Mutating an antibody Fv against a Collinsella leucine-rich repeat protein

The target is a leucine-rich repeat domain-containing protein from Collinsella sp. An271, possibly a single domain of it: MHPASSITSLDLSGCPALVSLDCSGNLIESLDLSGLPALERLDCWDNLIESLDVSACPSLWQLYCQGNRIADLTALREWLAQDGRLGAVEPQLAGEGEIEI

The starting Fv, numbered sequentially along its heavy (H:) and light (L:) chains, with target residues left unprefixed: VH: EVQLQESGPSLVKPSQTLSLTCSVTGDSITPGTWSWIRKFPGNKLEYMGYISKGGLIYYHPSLKSRISITRDTSKNQYYLQLNSVTTEDTATYYCARDVGRYWGQGTSVTVSS VL: DIVLTQSPATLSVTPGDSVSLSCRASQSVLDILHWYQQKSHESPRLLIKYASTRLSGIPSRFSGSGSGTDFTLSINSVETEDFGMYFCQQMLFEPWTFGGGTKLEIK

Structure prediction before any mutation:
């Protein structure tokens, strides 16, 4: 559970020493992770992210990105399957919304 | 292949500090956790905490006031300190790595007067 | 804290039988549920990660299924080397917790 928020983007360019980031429960549509060589844990679950590239984060071992809109999970599933990795990449929101009555 | 071995005292008196060492051999190239887990009499397992390569630390909330996990990368060792022990800390202590991929043999610790 | 309830506490079988071990979580842990085997006088060995992914070197007679709150470890045609304790572990919510274990023993 996160505080209610209206954050739609984060500028991480000044944070090369960042080890842990929790931006979950926001309205973020994309997240630029370049320049975060020390990042070990990312919580970005429950946002509006459509693609997520963690290849720039060599130290990352915990990733929680469920509850976004990532359509192609192939690379994230392969990343998660490696030894020493932990996290959740599913479920994701459907690309086409359903109307609930 | 990564191998882990715990060492330290098998008997500790109440109110003292339990200090254990995990010695690591073999090559582990993955990022991940350097963790301590204990098994109480009756087969109850408890994840005590971890330290990561980059210094990220997690401790079980019930232990947070008494536990310290540290490491010495030059010796390829990491350590558990548990302060103010009671008989309820009697358990087999394991070090583990890579999110449970590798476990030490375990060391039995009794807390008794 | 997430409570993992394993059942049965003890399961007595003859080698060659097929068995299922249950792990029930007090709330959904998605598929972040791992299975360990611990034989007498040995350390735990990770068998299955993420409910259904068997680790390299684990015999194919072991399989895992389930998601959310209800999980099953199945052993098809139990062998004498399989007797011991089996634990489930969730790693979605801290503190990360284990179930109480199921003892698999020879009938």
């Amino acid at each position: 559970m996160h505080p209610a928020s209206s954050i739609t983007s984060l500028d991480l360019s000044g944070c090369p020493a960042l080890v842990s980031l929790d931006c979950s429960g926001n309205l973020i549509e994309s997240l630029d992770l370049s320049g975060l060589p020390a990042l070990e844990r990312l919580d970005c679950w429950d946002n509006l992210i459509e693609s997520l590239d963690v290849s720039a984060c060599p130290s990352l071992w915990q990733l929680y990105c469920q509850g976004n809109r990532i359509a192609d999970l192939t690379a994230l599933r392969e990343w998660l399957a490696q030894d020493g990795r932990l996290g959740a990449v599913e479920p994701q929101l459907a690309g086409e919304g359903e109307i609930e009555i | 292949e990564v191998q882990l071995q715990e060492s330290g005292p098998s008997l500790v008196k109440p109110s003292q500090t339990l200090s254990l060492t995990c010695s690591v051999t073999g090559d582990s190239i993955t990022p991940g956790t350097w963790s301590w887990i204990r098994k109480f009499p009756g087969n109850k397992l408890e994840y005590m905490g971890y330290i990561s390569k980059g210094g990220l630390i997690y401790y079980h909330p019930s232990l947070k006031s008494r536990i310290s996990i540290t490491r010495d990368t030059s010796k390829n060792q990491y350590y558990l300190q548990l302060n103010s022990v009671t008989t309820e800390d009697t358990a087999t202590y394991y070090c583990a790595r890579d999110v449970g991929r590798y476990w030490g043999q375990g060391t039995s610790v009794t807390v008794s007067s | 804290d997430i409570v993992l309830t394993q059942s049965p506490a003890t399961l007595s079988v003859t080698p060659g039988d097929s068995v299922s071990l249950s792990c029930r979580a007090s709330q959904s842990v998605l598929d972040i549920l791992h299975w360990y085997q611990q034989k007498s006088h040995e350390s735990p060995r990770l068998l299955i990660k993420y409910a259904s992914t068997r680790l390299s070197g684990i015999p194919s007679r072991f399989s895992g299924s389930g998601s959310g709150t209800d999980f099953t470890l199945s052993i098809n045609s139990v062998e004498t080397e399989d007797f011991g304790m089996y634990f489930c572990q969730q790693m979605l919510f801290e503190p990360w917790t284990f179930g109480g274990g199921t003892k698999l023993e020879i009938k």

All structures and binding outcomes here are computed predictions, untested by experiment.

Q: What does H:L56I do to the starting design, the first baseline?

A: Predicted binding is essentially unchanged, so the baseline stands. This CDR-H2 leucine packs against V19, and isoleucine also reaches E40 and R41. Elsewhere, L:L30 loses contact with Q66, which may offset the gain.

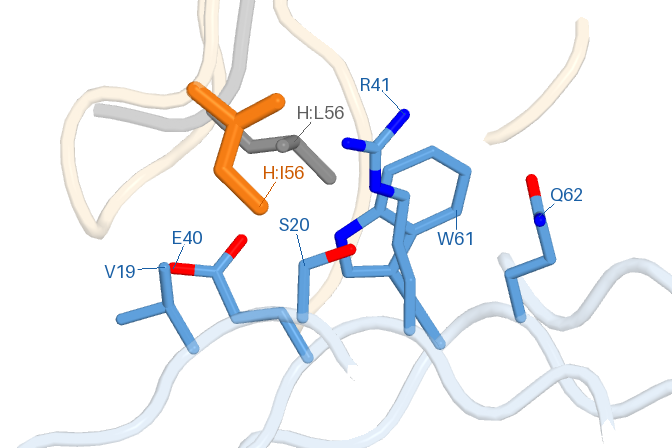
H:L56I near target V19, E40 and R41, with the old side chain gray, the new one orange and target residues blue. Each close-up shows one of several predicted models, with close polar atoms joined by dashes; the text follows the consensus of the predictions, so the two can differ.

Q: What about H:Y50D with H:L56F?

A: The pair is predicted to weaken binding greatly and is dropped. In CDR-H2, H:Y50 lies against W61 and hydrogen-bonds to Q62, while H:L56 meets V19. The candidate cannot be placed reliably, so its contacts are unknown. Swapping an aromatic ring for a small charged group beside W61 could be costly, as could the bulkier phenylalanine.

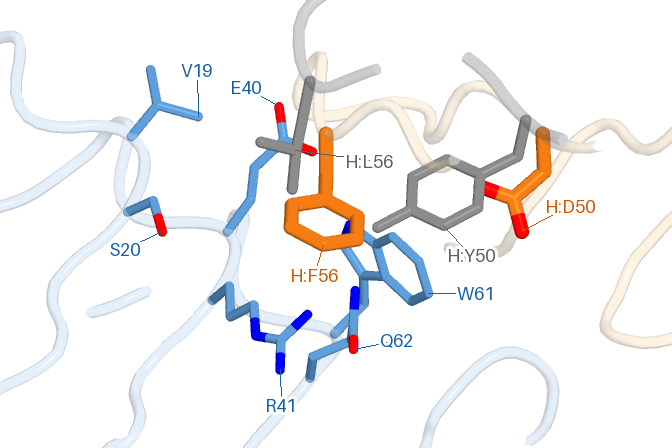
H:Y50D and H:L56F, overlaid on the baseline pose, near V19, R41, W61 and Q62.

Q: How do H:G32D and L:Y50K fare together?

A: They make a poorer predicted binder and are not kept. In CDR-L2, L:Y50 packs on L80 and hydrogen-bonds to the backbone of R85 and G87. Lysine retains the L80 and G87 contacts but loses R85. In CDR-H1, glycine grazes W61 and G84, whereas aspartate makes no lasting contact. Either new charge might be responsible.

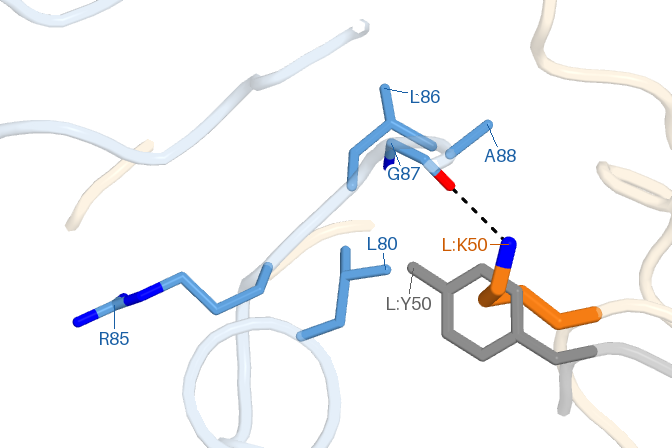
L:Y50K beside L80, R85 and G87.

Q: What happens when H:L56I is paired with H:Y58S?

A: This is computed to be favorable, and both mutations enter the baseline. Isoleucine again spans V19, E40 and R41, while L:I32 loses A88. Neither tyrosine nor serine at H:58, also in CDR-H2, touches the target steadily. Since H:L56I alone was neutral, the serine seems to matter, by itself or with isoleucine, but the contacts do not show why.

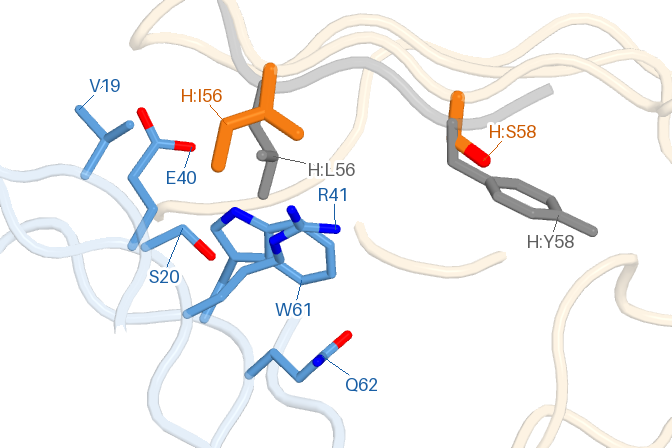
H:L56I and H:Y58S with V19, E40, R41 and W61.

Q: What is the effect of H:S52N?

A: It is predicted to be very harmful, and serine stays. This CDR-H2 residue hydrogen-bonds to E40 and packs against W61. With asparagine, no dependable binding arrangement emerges. Although an amide can also donate hydrogen bonds, it may be too large for this spot.

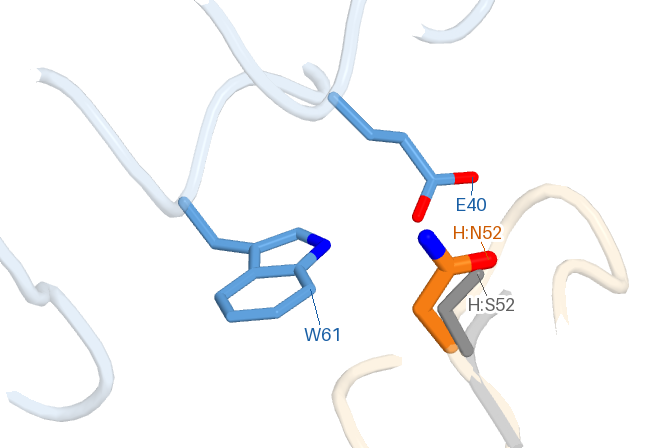
H:S52N, overlaid on the baseline pose, beside E40 and W61.

Q: And H:Y50F?

A: The mutation is predicted to be harmless but brings no gain, so tyrosine remains. In this baseline, H:Y50 simply packs on W61, and phenylalanine does the same. The ring appears to matter more than its hydroxyl.

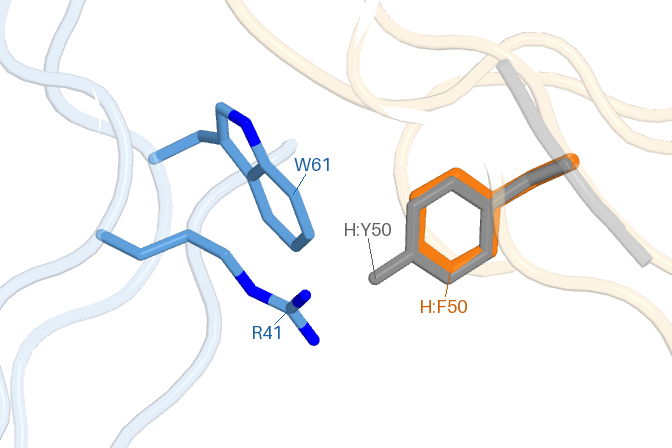
H:Y50F next to R41 and W61.

Q: What comes of H:Y50V with H:R101H?

A: The candidate is a far poorer predicted binder and is set aside. Valine fails to hold the W61 contact. In CDR-H3, histidine still touches D83, but arginine's salt bridge is gone, as might be expected of a shorter, mostly neutral side chain. H:V99 also loses G84 and L86, though L:I32 regains A88. The two mutations cannot be weighed separately.

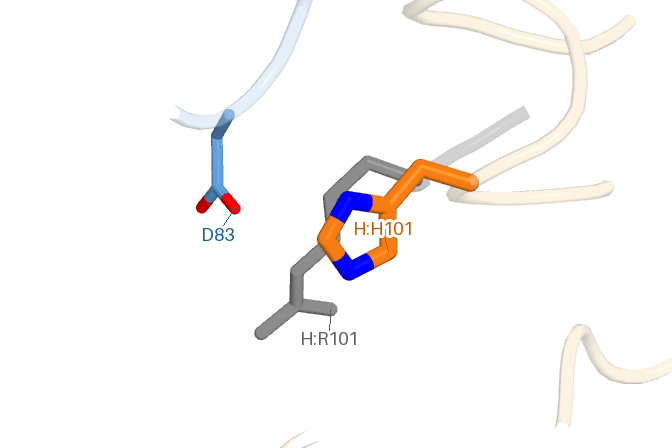
H:R101H beside D83.

Q: How does the Fv respond to H:P31L and H:G55V?

A: Predicted binding weakens sharply, and neither is adopted. The CDR-H1 proline rests on S59 and W61, while leucine finds no stable contact. Position H:55 in CDR-H2 only skims E40 with either residue. The Fv shifts on the target, and H:V99 leaves G84 and L86. Proline and glycine both favor unusual backbone shapes, so either replacement might distort a loop.

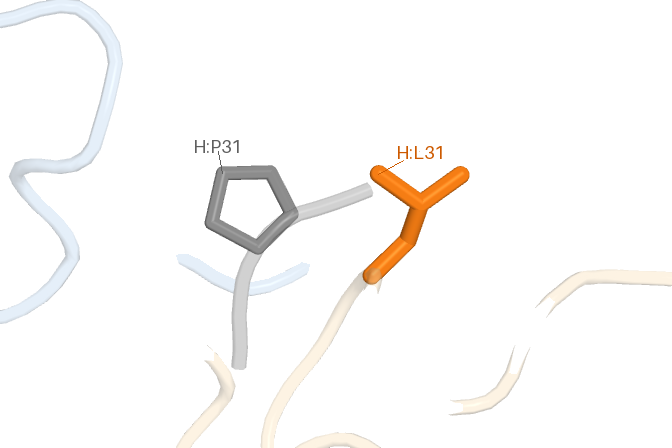
H:P31L, with the old binder overlaid on the new pose and no target residue near enough to draw.

Q: What does H:T30H change?

A: It is computed to be neutral and is not carried forward. Threonine and histidine at this CDR-H1 position both just brush D83, which may explain the tolerance. L:I32 picks up A88 without evident benefit.

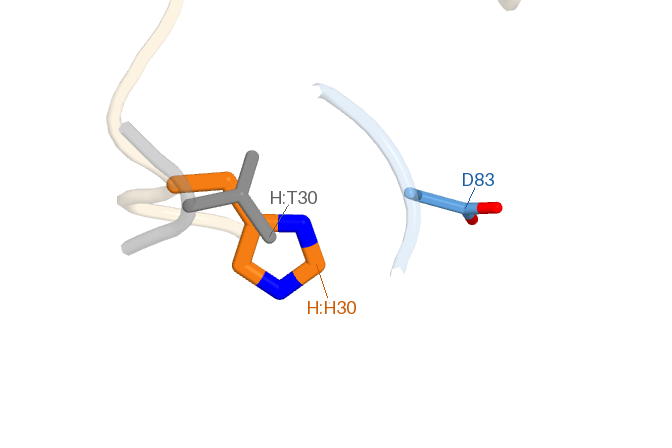
H:T30H near D83.

Q: How about L:I32V?

A: This mutation is predicted to strengthen binding and joins the baseline. The CDR-L1 isoleucine packs against Y64, whereas valine sits only lightly against Y64, L86, G87 and A88. Added packing therefore does not explain the gain. Perhaps removing a carbon relieves crowding while keeping the site hydrophobic.

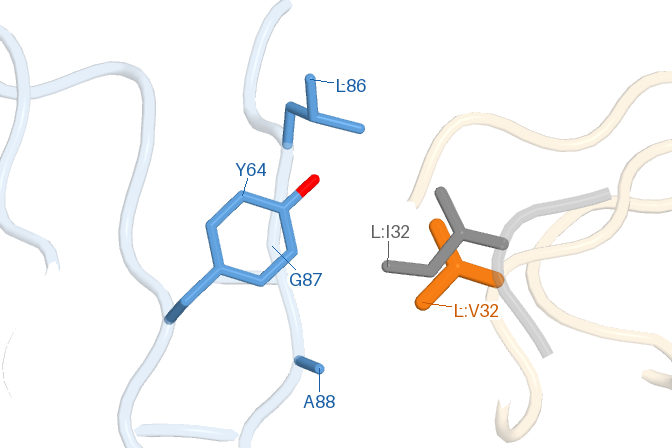
L:I32V among Y64, L86, G87 and A88.

Q: What follows from L:L30S with L:W96I?

A: They are computed to be strongly unfavorable and are discarded. L:L30 in CDR-L1 packs against Q66, and L:W96 in CDR-L3 against L86. The candidate's placement is too uncertain to read contacts from. Both mutations remove nonpolar surface, and tryptophan here may also support the pairing of the two chains.

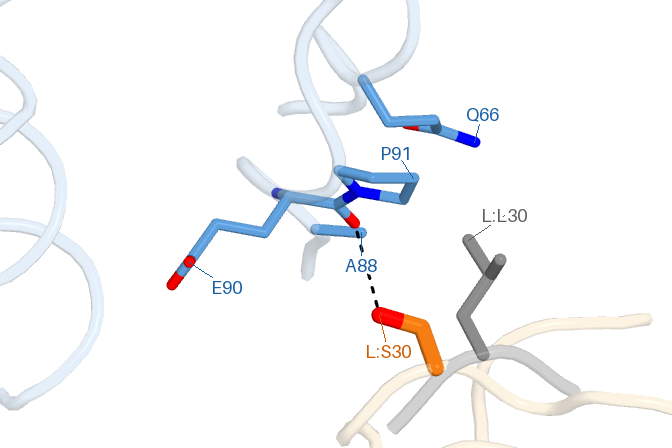
L:L30S near Q66, A88, E90 and P91.

Q: And L:V32P with L:W96R?

A: Here the prediction is for much weaker binding, so the baseline holds. Again there is no trustworthy model of the complex. Proline could bend CDR-L1 where valine skirts Y64 and L86 through A88, and arginine would put a charge where tryptophan meets hydrophobic L86. Both candidates lacking L:W96 fare badly, though each carries another mutation.

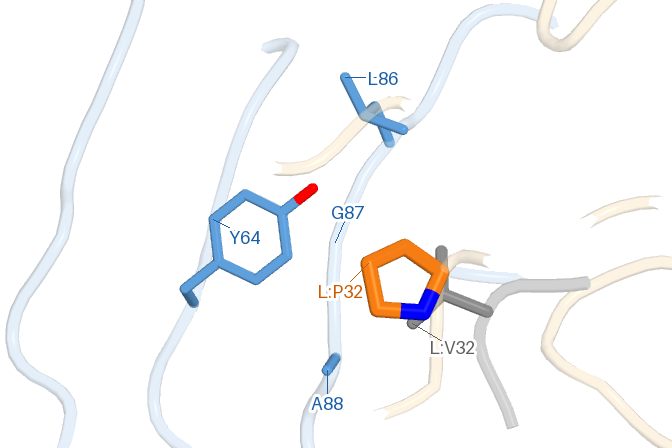
L:V32P beside Y64, L86, G87 and A88.

Q: What does L:L30F do?

A: It is predicted to be harmful, and leucine is retained. Phenylalanine keeps the Q66 contact and extends to P91, so the contacts offer no clear explanation. A rigid ring may fit this target loop less comfortably than leucine.

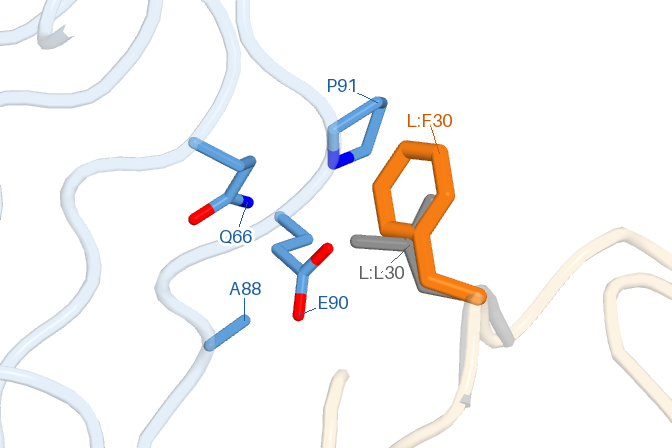
L:L30F with Q66 and P91.

Q: How does H:Y50W compare?

A: It gives a poorer predicted binder and is left out. In the present baseline, tyrosine packs on W61 and hydrogen-bonds to R41. Tryptophan packs against both without that bond, and L:E94 gains a salt bridge to R41. Because phenylalanine was tolerated earlier, excess bulk is a likelier cause than the missing hydroxyl.

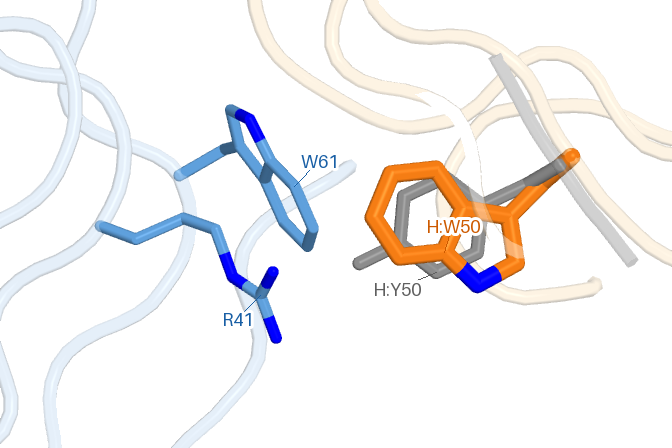
H:Y50W against R41 and W61.

Q: What results from H:T33P with L:Y50V?

A: The pair is predicted to be helpful and becomes part of the baseline. Proline keeps threonine's contact with W61 and may stiffen CDR-H1. Valine still packs on L80 but gives up tyrosine's hydrogen bonds to the R85 and G87 backbone.

Nearby, framework residue L:K49 trades its backbone hydrogen bond with A81 for bonds with L80 and Q82. H:P31 gains E40, while H:S52 loses W61 and H:D98 loses its packing on G84. Neither mutation can be credited alone.

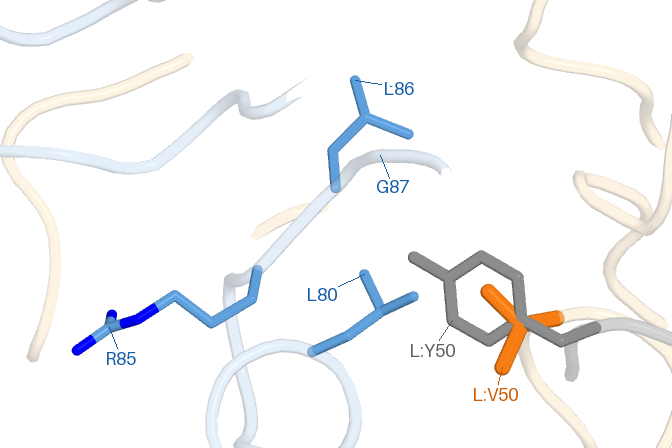
L:Y50V beside L80, R85 and G87.

Q: What if H:D98A is combined with the reversion L:V50Y?

A: Predicted binding stays about level, and the baseline is unchanged. Tyrosine keeps L80 and restores the bonds to R85 and G87, while H:98 in CDR-H3 only grazes G84 either way. H:T30 and H:Y102 gain contacts with D83, H:P31 trades E40 and S59 for R85, and L:D31 no longer sits close to the like-charged E90. These changes may cancel, but the tyrosine's hydrogen bonds bring no evident advantage.

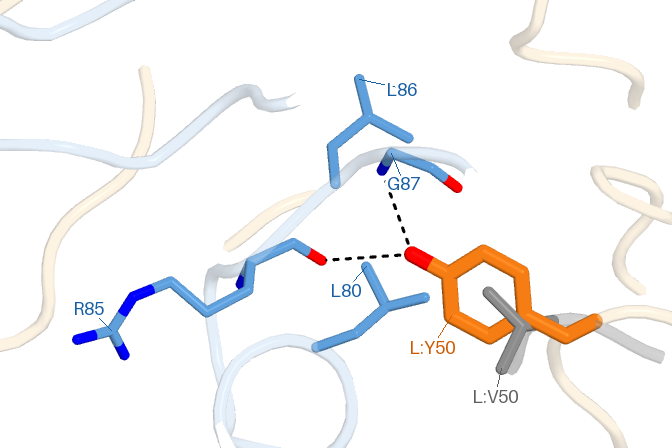
L:V50Y beside L80, R85 and G87.

Q: What do H:I56Y and L:H34F do together?

A: They are predicted to weaken binding severely and are not taken up. Tyrosine abandons V19 and E40, packing instead on S20 and R41 and hydrogen-bonding to R41. In CDR-L1, phenylalanine presses on L86, which histidine scarcely reached. H:P31 loses E40, and L:D31 moves away from E90. Either larger ring might crowd the interface despite the new contacts.

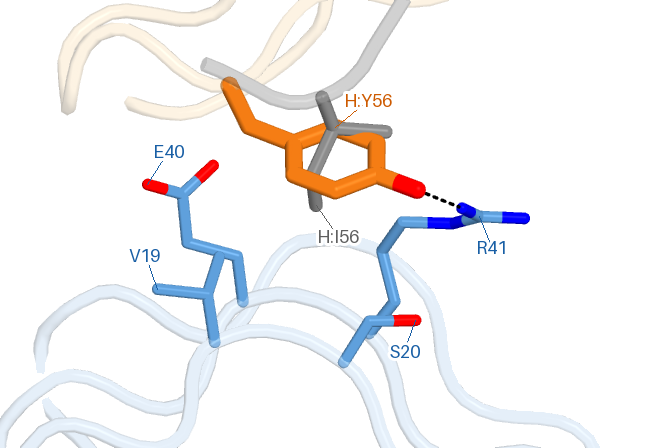
H:I56Y near V19, S20, E40 and R41.

Q: Which design is best overall?

A: The last baseline, carrying H:T33P, H:L56I, H:Y58S, L:I32V and L:Y50V, is a far better predicted binder than the start, with a confidently modelled interface.

Its sequence is: VH: EVQLQESGPSLVKPSQTLSLTCSVTGDSITPGPWSWIRKFPGNKLEYMGYISKGGIISYHPSLKSRISITRDTSKNQYYLQLNSVTTEDTATYYCARDVGRYWGQGTSVTVSS VL: DIVLTQSPATLSVTPGDSVSLSCRASQSVLDVLHWYQQKSHESPRLLIKVASTRLSGIPSRFSGSGSGTDFTLSINSVETEDFGMYFCQQMLFEPWTFGGGTKLEIK

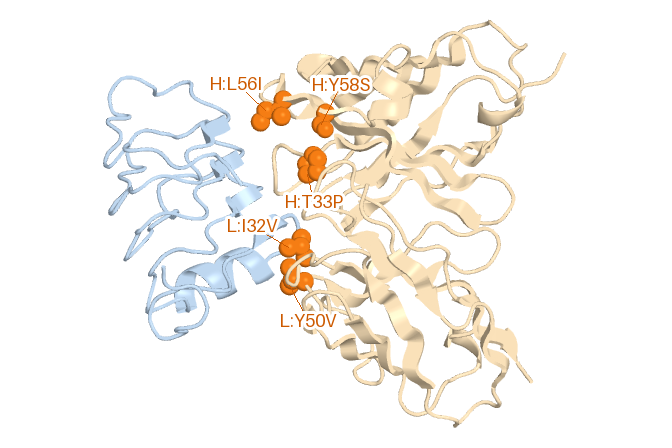
The final complex, with the target pale blue, the binder pale orange and the side chains that differ from the start as orange spheres.

Q: What does this target want from a binder?

A: The predictions favor compact rings around the W61 strand edge: prolines at H:31 and H:33, and tyrosine or phenylalanine at H:50. E40 takes hydrogen bonds from a small H:S52 and the H:G54 backbone, while a branched aliphatic residue at H:56 covers V19.

Around L86, they favor hydrophobic packing from H:V99, L:M91 and L:W96, with a small valine at L:32, L:L92 on Y64 and L:L30 on Q66. H:R101 supplies a positive charge for D83, and L:K49 bonds to the backbone of L80, Q82 and R85. Valine or tyrosine at L:50 can cover L80. Serine at H:58 is favored alongside H:I56 despite making no steady contact.

They disfavor enlarging H:50, H:52 or L:30, even where that adds contacts. With less certainty, since these mutations came in pairs, they also disfavor aromatics at H:56, small residues at H:50, and replacing H:P31, H:G55, H:R101 or L:W96.